Reading a minibinder's interface with a GNAT family protein

The surface this binder covers has two main parts: the exposed face of a target helix and the edge of a neighbouring β-sheet. The 75-residue binder starts with two helices against the first and a short strand along the second, followed by a trailing loop. Every structure and binding effect described here is computed, not measured.

Target: MRYAQDEGYWLGIWNNNELVGSIGYLYIDRENEKTEIGYWLGKEYEGKGIIFNSVKVLIHYAFDELKLNKVEIGVATENMKSRAIPEKLGFKHEGELRDYEYINGRFLNRIIYGLKAEEWS

Starting binder: SGEAMLRVIEALYNRLAHRLAGDPEKVARYEREKAEGRKLLEEDIAEWEARGLDLDEFHLDIDGPDDPDAPLPPV

Folding the sequences together gives this model.
């Protein structure tokens, strides 16, 4: 039996005892058949593959194993590198939340991207 | 190392291919994506090392299993 109620399933990415990134499902909402994927990677570790491939396989797992209907990704509007991931994978822009979070002395807007199972070929 | 990260990603693809063995089109897609992912990550690792990053202790700390047959834990 799957642990749908287990808190936080995150893959930590470490180098020399320093956490340099993470990726995972923020929640799995079985009732509404959806999840949200979250990720970050330190600037020194920018690249083409590590986050992109992890997000891709987590999408496959969400749709093909967990049988969910929808995957969401939320990104601060100014974070162009994080936005590139859902945009390359065919997510749709579904909205923008103004002053969604307060970080480092300022408010940040958040873009919500969504992908439905029927859109994932 | 980056090889450890590749093993985790590839294990997830292997599990999907095993679970969906009756759908050869999806299995073929997973195999292509697995191969592409390995190539891209190897390129990233080479670039990081060329920039002087020390990757001796680079690893993925998995709260889930390394076994390709085990399920991913939910969030």
């Amino acid at each position: 039996m799957r642990y749908a109620q287990d808190e936080g399933y995150w893959l930590g990415i470490w180098n020399n005892n320093e956490l340099v990134g993470s990726i995972g499902y923020l929640y799995i909402d079985r009732e509404n058949e959806k999840t949200e994927i979250g990720y970050w990677l330190g600037k020194e570790y920018e690249g083409k593959g590590i986050i992109f491939n992890s997000v891709k396989v987590l999408i496959h797992y969400a749709f093909d194993e967990l049988k969910l209907n929808k995957v969401e990704i939320g990104v601060a509007t100014e974070n162009m590198k994080s936005r590139a991931i859902p945009e390359k994978l065919g997510f749709k822009h579904e909205g923008e939340l103004r002053d969604y979070e307060y970080i480092n002395g300022r408010f940040l807007n958040r873009i919500i991207y969504g992908l439905k199972a029927e859109e994932w070929s | 190392s980056g090889e450890a990260m590749l093993r985790v990603i590839e294990a997830l693809y292997n599990r999907l291919a095993h679970r969906l063995a009756g759908d050869p089109e999806k299995v073929a897609r997973y195999e292509r994506e697995k191969a592409e992912g390995r190539k891209l990550l190897e390129e990233d690792i080479a670039e990081w090392e060329a920039r002087g990053l020390d990757l001796d202790e680079f690893h993925l700390d998995i709260d889930g299993p390394d076994d390709p047959d085990a399920p991913l834990p939910p969030v």

All edits are to the binder. Each variant is compared with the parent sequence, meaning the leading design at that point.

1. Might the L20→N, H59→Y, L72→F variant be expected to bind more poorly? No; it should bind better, and it becomes the parent sequence. On the strand, Y59 keeps the histidine's backbone hydrogen bonding and contact with target W14. N20, in the first helix, only grazes target D64, and F72, in the trailing loop, loses the leucine's contact with target Y9. Binder I9 newly meets target S54, but these contacts single out no edit as the cause.

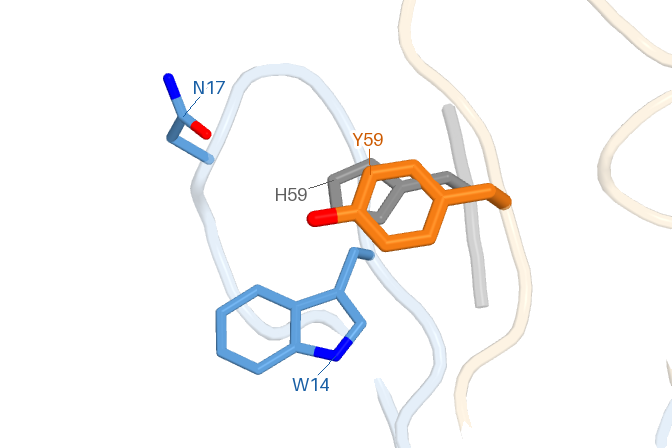
H59→Y beside target W14 and N17, with the old side chain gray, the new one orange and target residues blue. Throughout, dashed lines are the polar contacts of just the one model drawn; a bond that most other predictions lack is treated as absent in the text.

2. Could L12→H, D44→M and D61→V cost the binder some of its predicted grip? Yes, the modelled grip loosens, and the edits are dropped. The binder sits differently, and H12 loses the leucine's contact with target V57. D44, in the second helix, hydrogen-bonds to the backbone of target K48 and G49; methionine cannot, and lies among target L11, S54, V57 and L58 instead. V61 keeps its backbone bond to target G12. Losing a polar anchor may contribute.

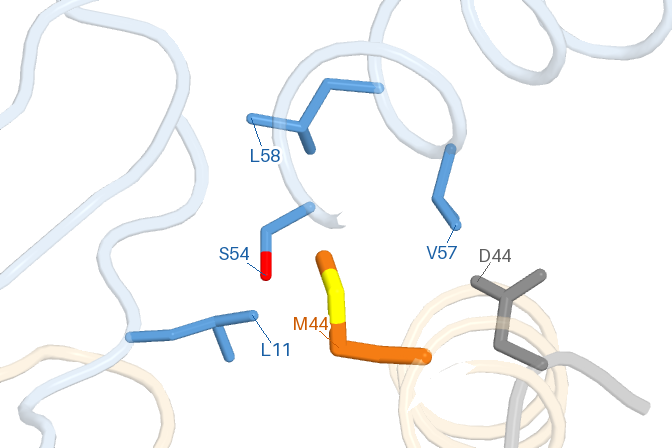
D44→M with target L11, S54, V57 and L58, the old binder laid onto the new pose.

3. What does E33→K do to predicted affinity? It reduces it sharply, so the parent sequence stays. E33, in the second helix, lies against target K56 and hydrogen-bonds to target H60. The variant has no reliable modelled position, so its contacts are unknown, but a positive charge beside K56 is plausibly repelled.

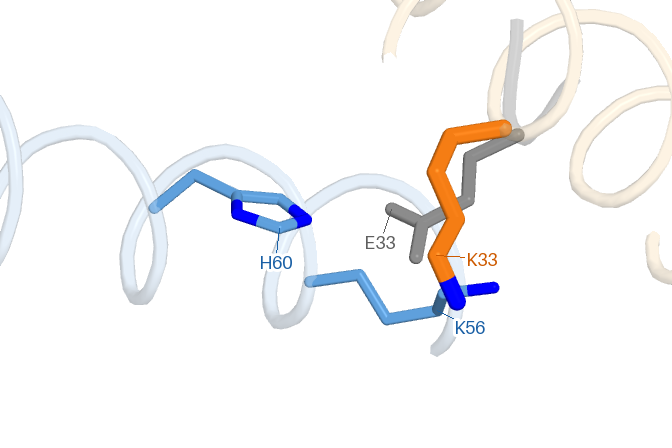
E33→K near target K56 and H60, the variant laid onto the earlier design's pose.

4. Does E33→P impair predicted binding? Yes, severely, and it is discarded. Again the binder cannot be placed with confidence. Proline removes the acidic group that meets target H60 and tends to break helices; either could matter.

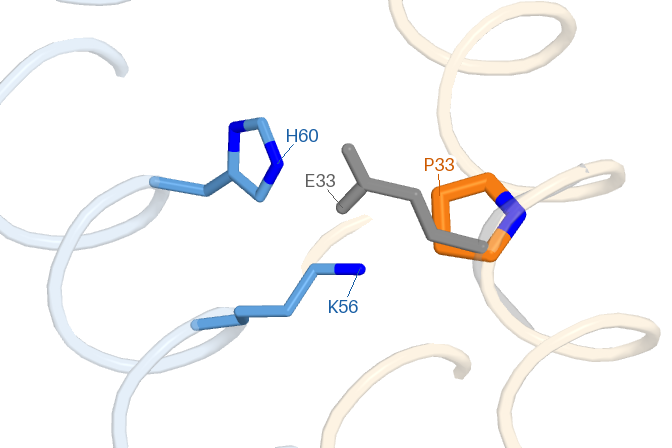
E33→P near target K56 and H60, the variant laid onto the earlier design's pose.

5. Suppose Y30→F were present. Would predicted binding be poorer? No, about as good as before, and the parent sequence keeps tyrosine. Removing the hydroxyl from this second-helix residue ends a hydrogen bond to target D64, while the ring still rests against target H60. That bond appears dispensable.

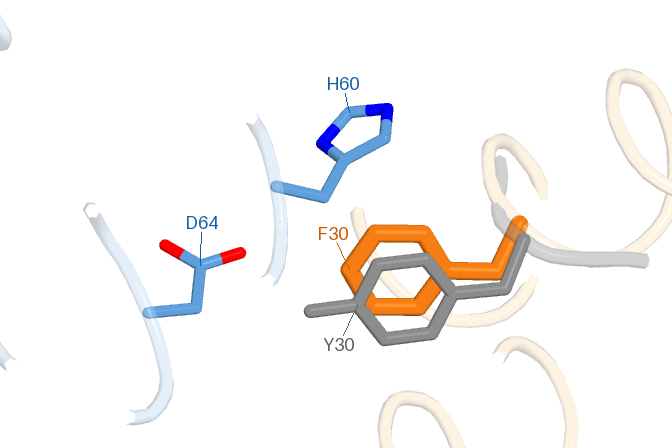
Y30→F beside target H60 and D64.

6. What happens to predicted binding with K26→N and R29→L? It gets much weaker, and neither is kept. In the parent sequence's second helix, K26 forms a salt bridge with target D64, while R29 touches target H60 and W120 and hydrogen-bonds to the backbone of target S121. The variant yields no trustworthy arrangement. These long, basic side chains may help locate the helix, though their roles cannot be separated.

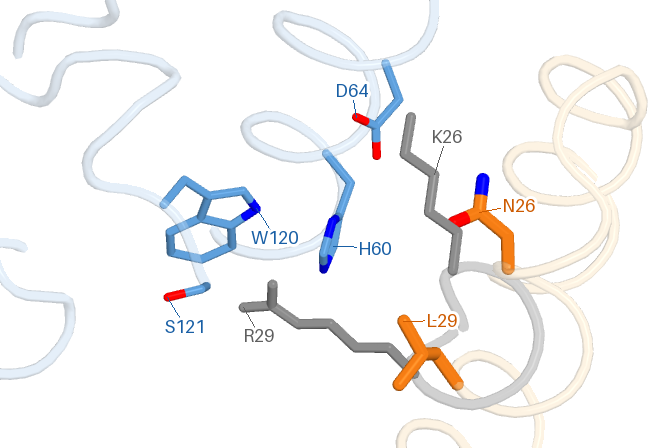
K26→N and R29→L near target H60, D64, W120 and S121, the variant laid onto the earlier design's pose.

7. Might the E33→D, E49→R variant be expected to bind more poorly? No; it should bind better, and both edits enter the parent sequence. The shorter D33 keeps the hydrogen bond to target H60 and adds a salt bridge with target K56. Binder position 49 makes no lasting target contact before or after. The salt bridge is a plausible explanation, although neither edit is tried alone.

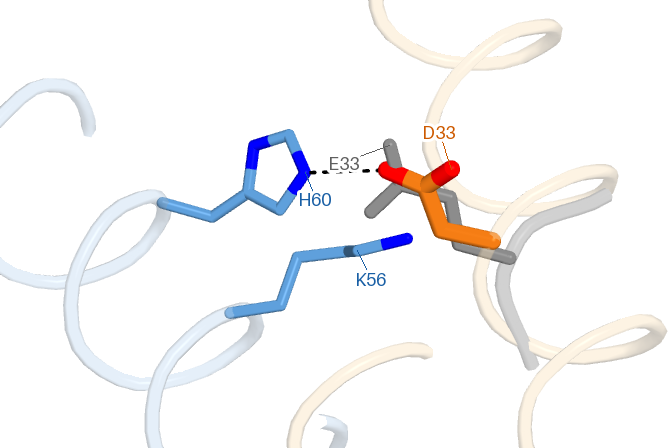
E33→D beside target K56 and H60.

8. Could G37→Q and I62→T cost the binder some of its predicted grip? Yes, the modelled grip loosens greatly, and both are dropped. Q37, in the second helix, retains glycine's backbone bond to target N53 and adds side-chain contact with N53 and K56. Just past the strand, I62 covers target Y9 and L11, whereas the smaller, polar T62 only brushes Y9. Lost hydrophobic contact, crowding at binder position 37, or both could be responsible.

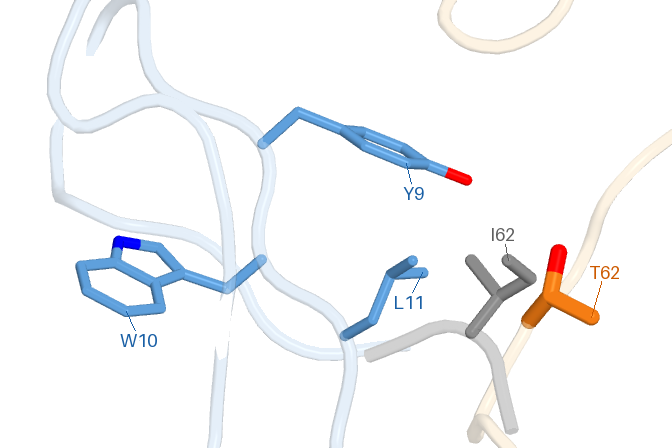
I62→T beside target Y9, W10 and L11.

9. What do L41→R and D61→N do to predicted affinity? They reduce it, so the parent sequence stands. L41, in the second helix, touches target G49 and I50; arginine retains only I50 and brings a charge to that hydrophobic side chain. N61 preserves the backbone bond to target G12, but the one between binder D63 and target W10 disappears. Either edit could be at fault.

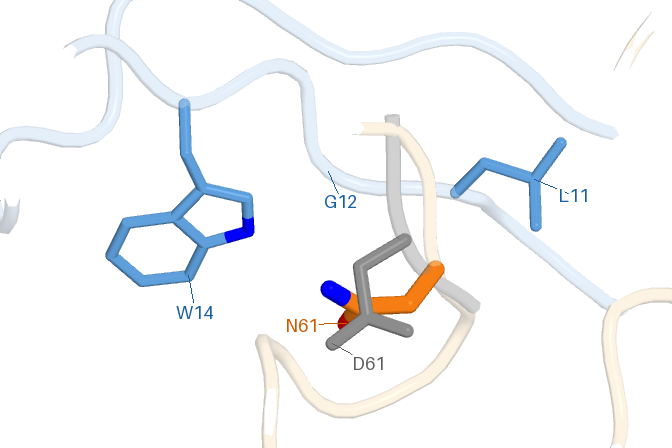
D61→N beside target L11, G12 and W14.

10. Does Y59→P impair predicted binding? No; it is left about intact, and the parent sequence is unchanged. Proline lacks a backbone NH, and this position loses its pairing with target W14, only skimming W14 and N15. Binder D61 now forms a backbone bond with W14, which may compensate.

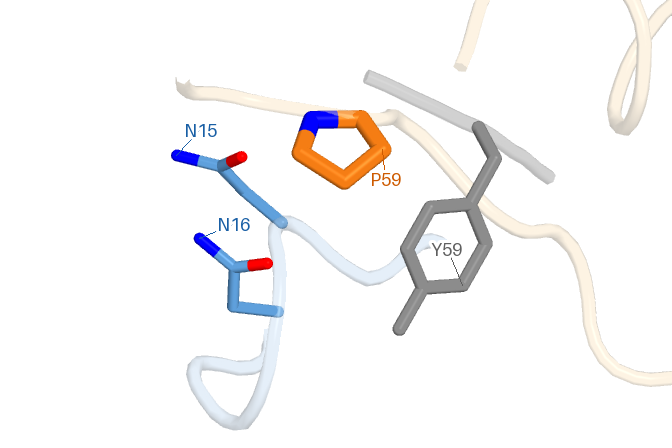
Y59→P near target N15 and N16, the old binder laid onto the new pose.

11. Suppose F72→L were present. Would predicted binding be poorer? No, about as good as before; F72 stays. In the current parent sequence, F72 lies among target Y9, Y25, L58 and Y61, while leucine finds no consistent partner. The contacts do not explain why so little changes, but this loop residue seems nonessential.

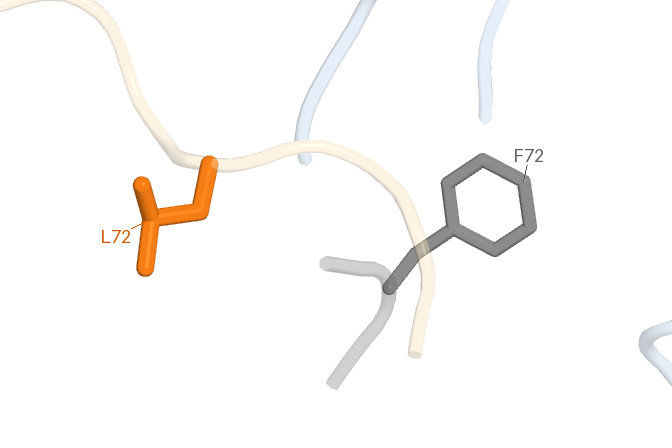
F72→L, the old binder laid onto the new pose, with no target residue close enough to draw.

12. What happens to predicted binding with L16→Q? It gets weaker, so leucine remains. From the first helix, L16 nestles against target H60, Y61 and E65. Glutamine trades these contacts for a hydrogen bond to the backbone of target V57, and the binder shifts. A hydrophobic side chain probably suits those rings better than a polar amide.

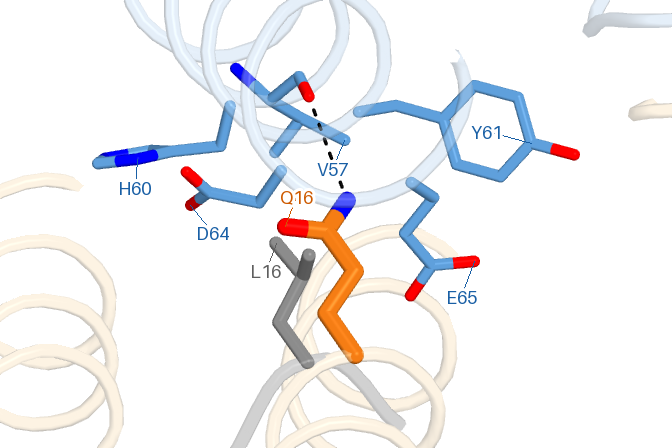
L16→Q with target V57, H60, Y61, D64 and E65.

13. Might the Y30→I, L60→F variant be expected to bind more poorly? Yes, poorer binding is expected, and it is set aside. I30 still touches target H60 but loses the bond to target D64, a loss tolerated in variant 5. On the strand, F60 reaches target L11 and I50 as well as the leucine's partner, target I13. Losing one ring or accommodating the other may outweigh the added contact.

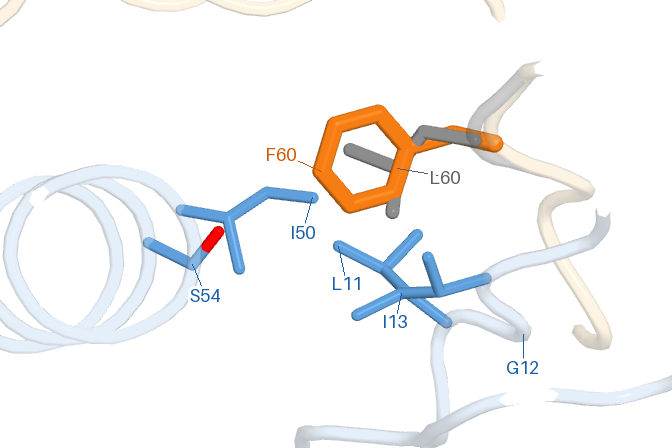
L60→F among target L11, G12, I13, I50 and S54.

14. Could D44→M and D61→V cost the binder some of its predicted grip? Yes, the modelled grip loosens, and both are dropped. M44 lies against target G47, G49 and I50, without aspartate's hydrogen bonds to the target backbone. V61 keeps its bond to target G12 and adds contact with target W14. The pair thus fares poorly even without the L12→H of variant 2, possibly because that loop loses its acidic partner.

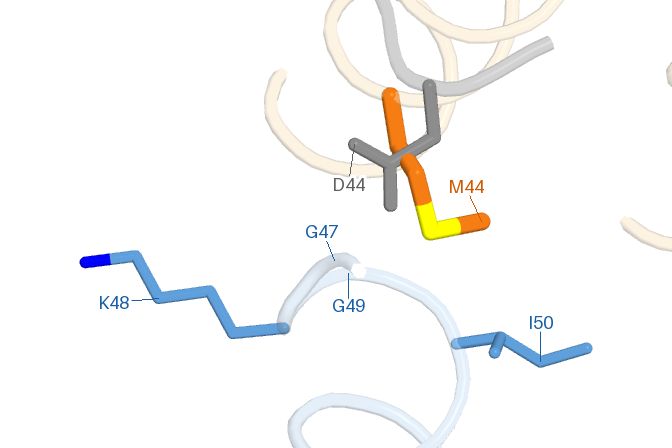
D44→M beside target G47, K48, G49 and I50.

15. What does I9→M do to predicted affinity? It raises it, and M9 joins the parent sequence. In the first helix, isoleucine scarcely reaches target S54, whereas methionine settles against target N53. Binder L12 also gains a hydrogen bond from its backbone to target Y61. The longer, flexible side chain likely spans the gap between the helices better.

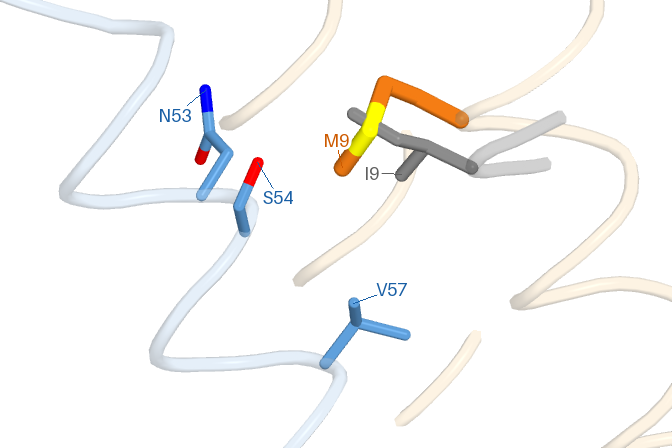
I9→M beside target N53, S54 and V57.

16. Do D33→E and D63→P impair predicted binding? Yes, severely, and neither is adopted. E33 keeps the hydrogen bond to target H60 but loses the salt bridge with target K56. In the loop, D63 and P63 both meet the target only lightly. Glutamate serves in earlier parent sequences, so proline's backbone restriction may contribute, but the edits are not separated.

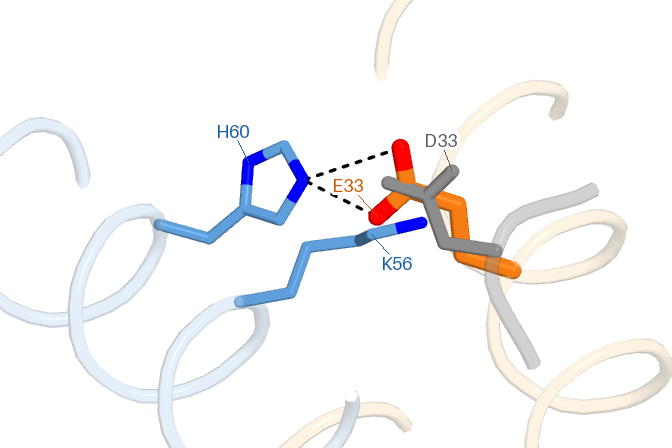
D33→E beside target K56 and H60.

The best design overall is variant 15, carrying I9→M, L20→N, E33→D, E49→R, H59→Y and L72→F. Its modelled interface is confident, and it is predicted to bind far better than the starting binder.

Final binder: SGEAMLRVMEALYNRLAHRNAGDPEKVARYERDKAEGRKLLEEDIAEWRARGLDLDEFYLDIDGPDDPDAPFPPV

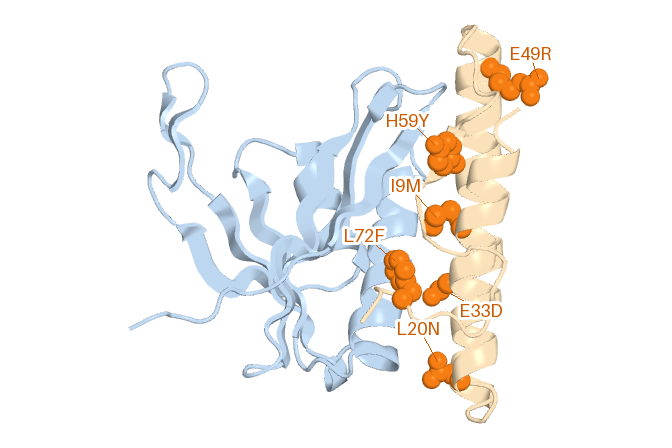
The final complex, with the target pale blue, the binder pale orange and side chains that differ from the start as orange spheres.

Along the target helix, the predictions favor methionine at binder position 9 against target N53, leucine at 16 against target H60 and Y61, and an acid at 33, probably aspartate, facing target K56 and H60. They disfavor glutamine at 16 and, strongly, lysine or proline at 33.

Evidence from combined edits is less certain, but favors keeping binder K26 and R29 near target D64 and W120, a small residue at 37, aspartate at 44 for the target's K48–G49 backbone, and aliphatic L41, L60 and I62 over target I50 and the sheet. Binder D61 and D63 are also safer left alone. The hydroxyl of binder Y30 and the side chains at 59 and 72 appear more forgiving. Extra contact alone does not ensure better predicted binding, especially when it displaces a polar interaction or a hydrophobic fit.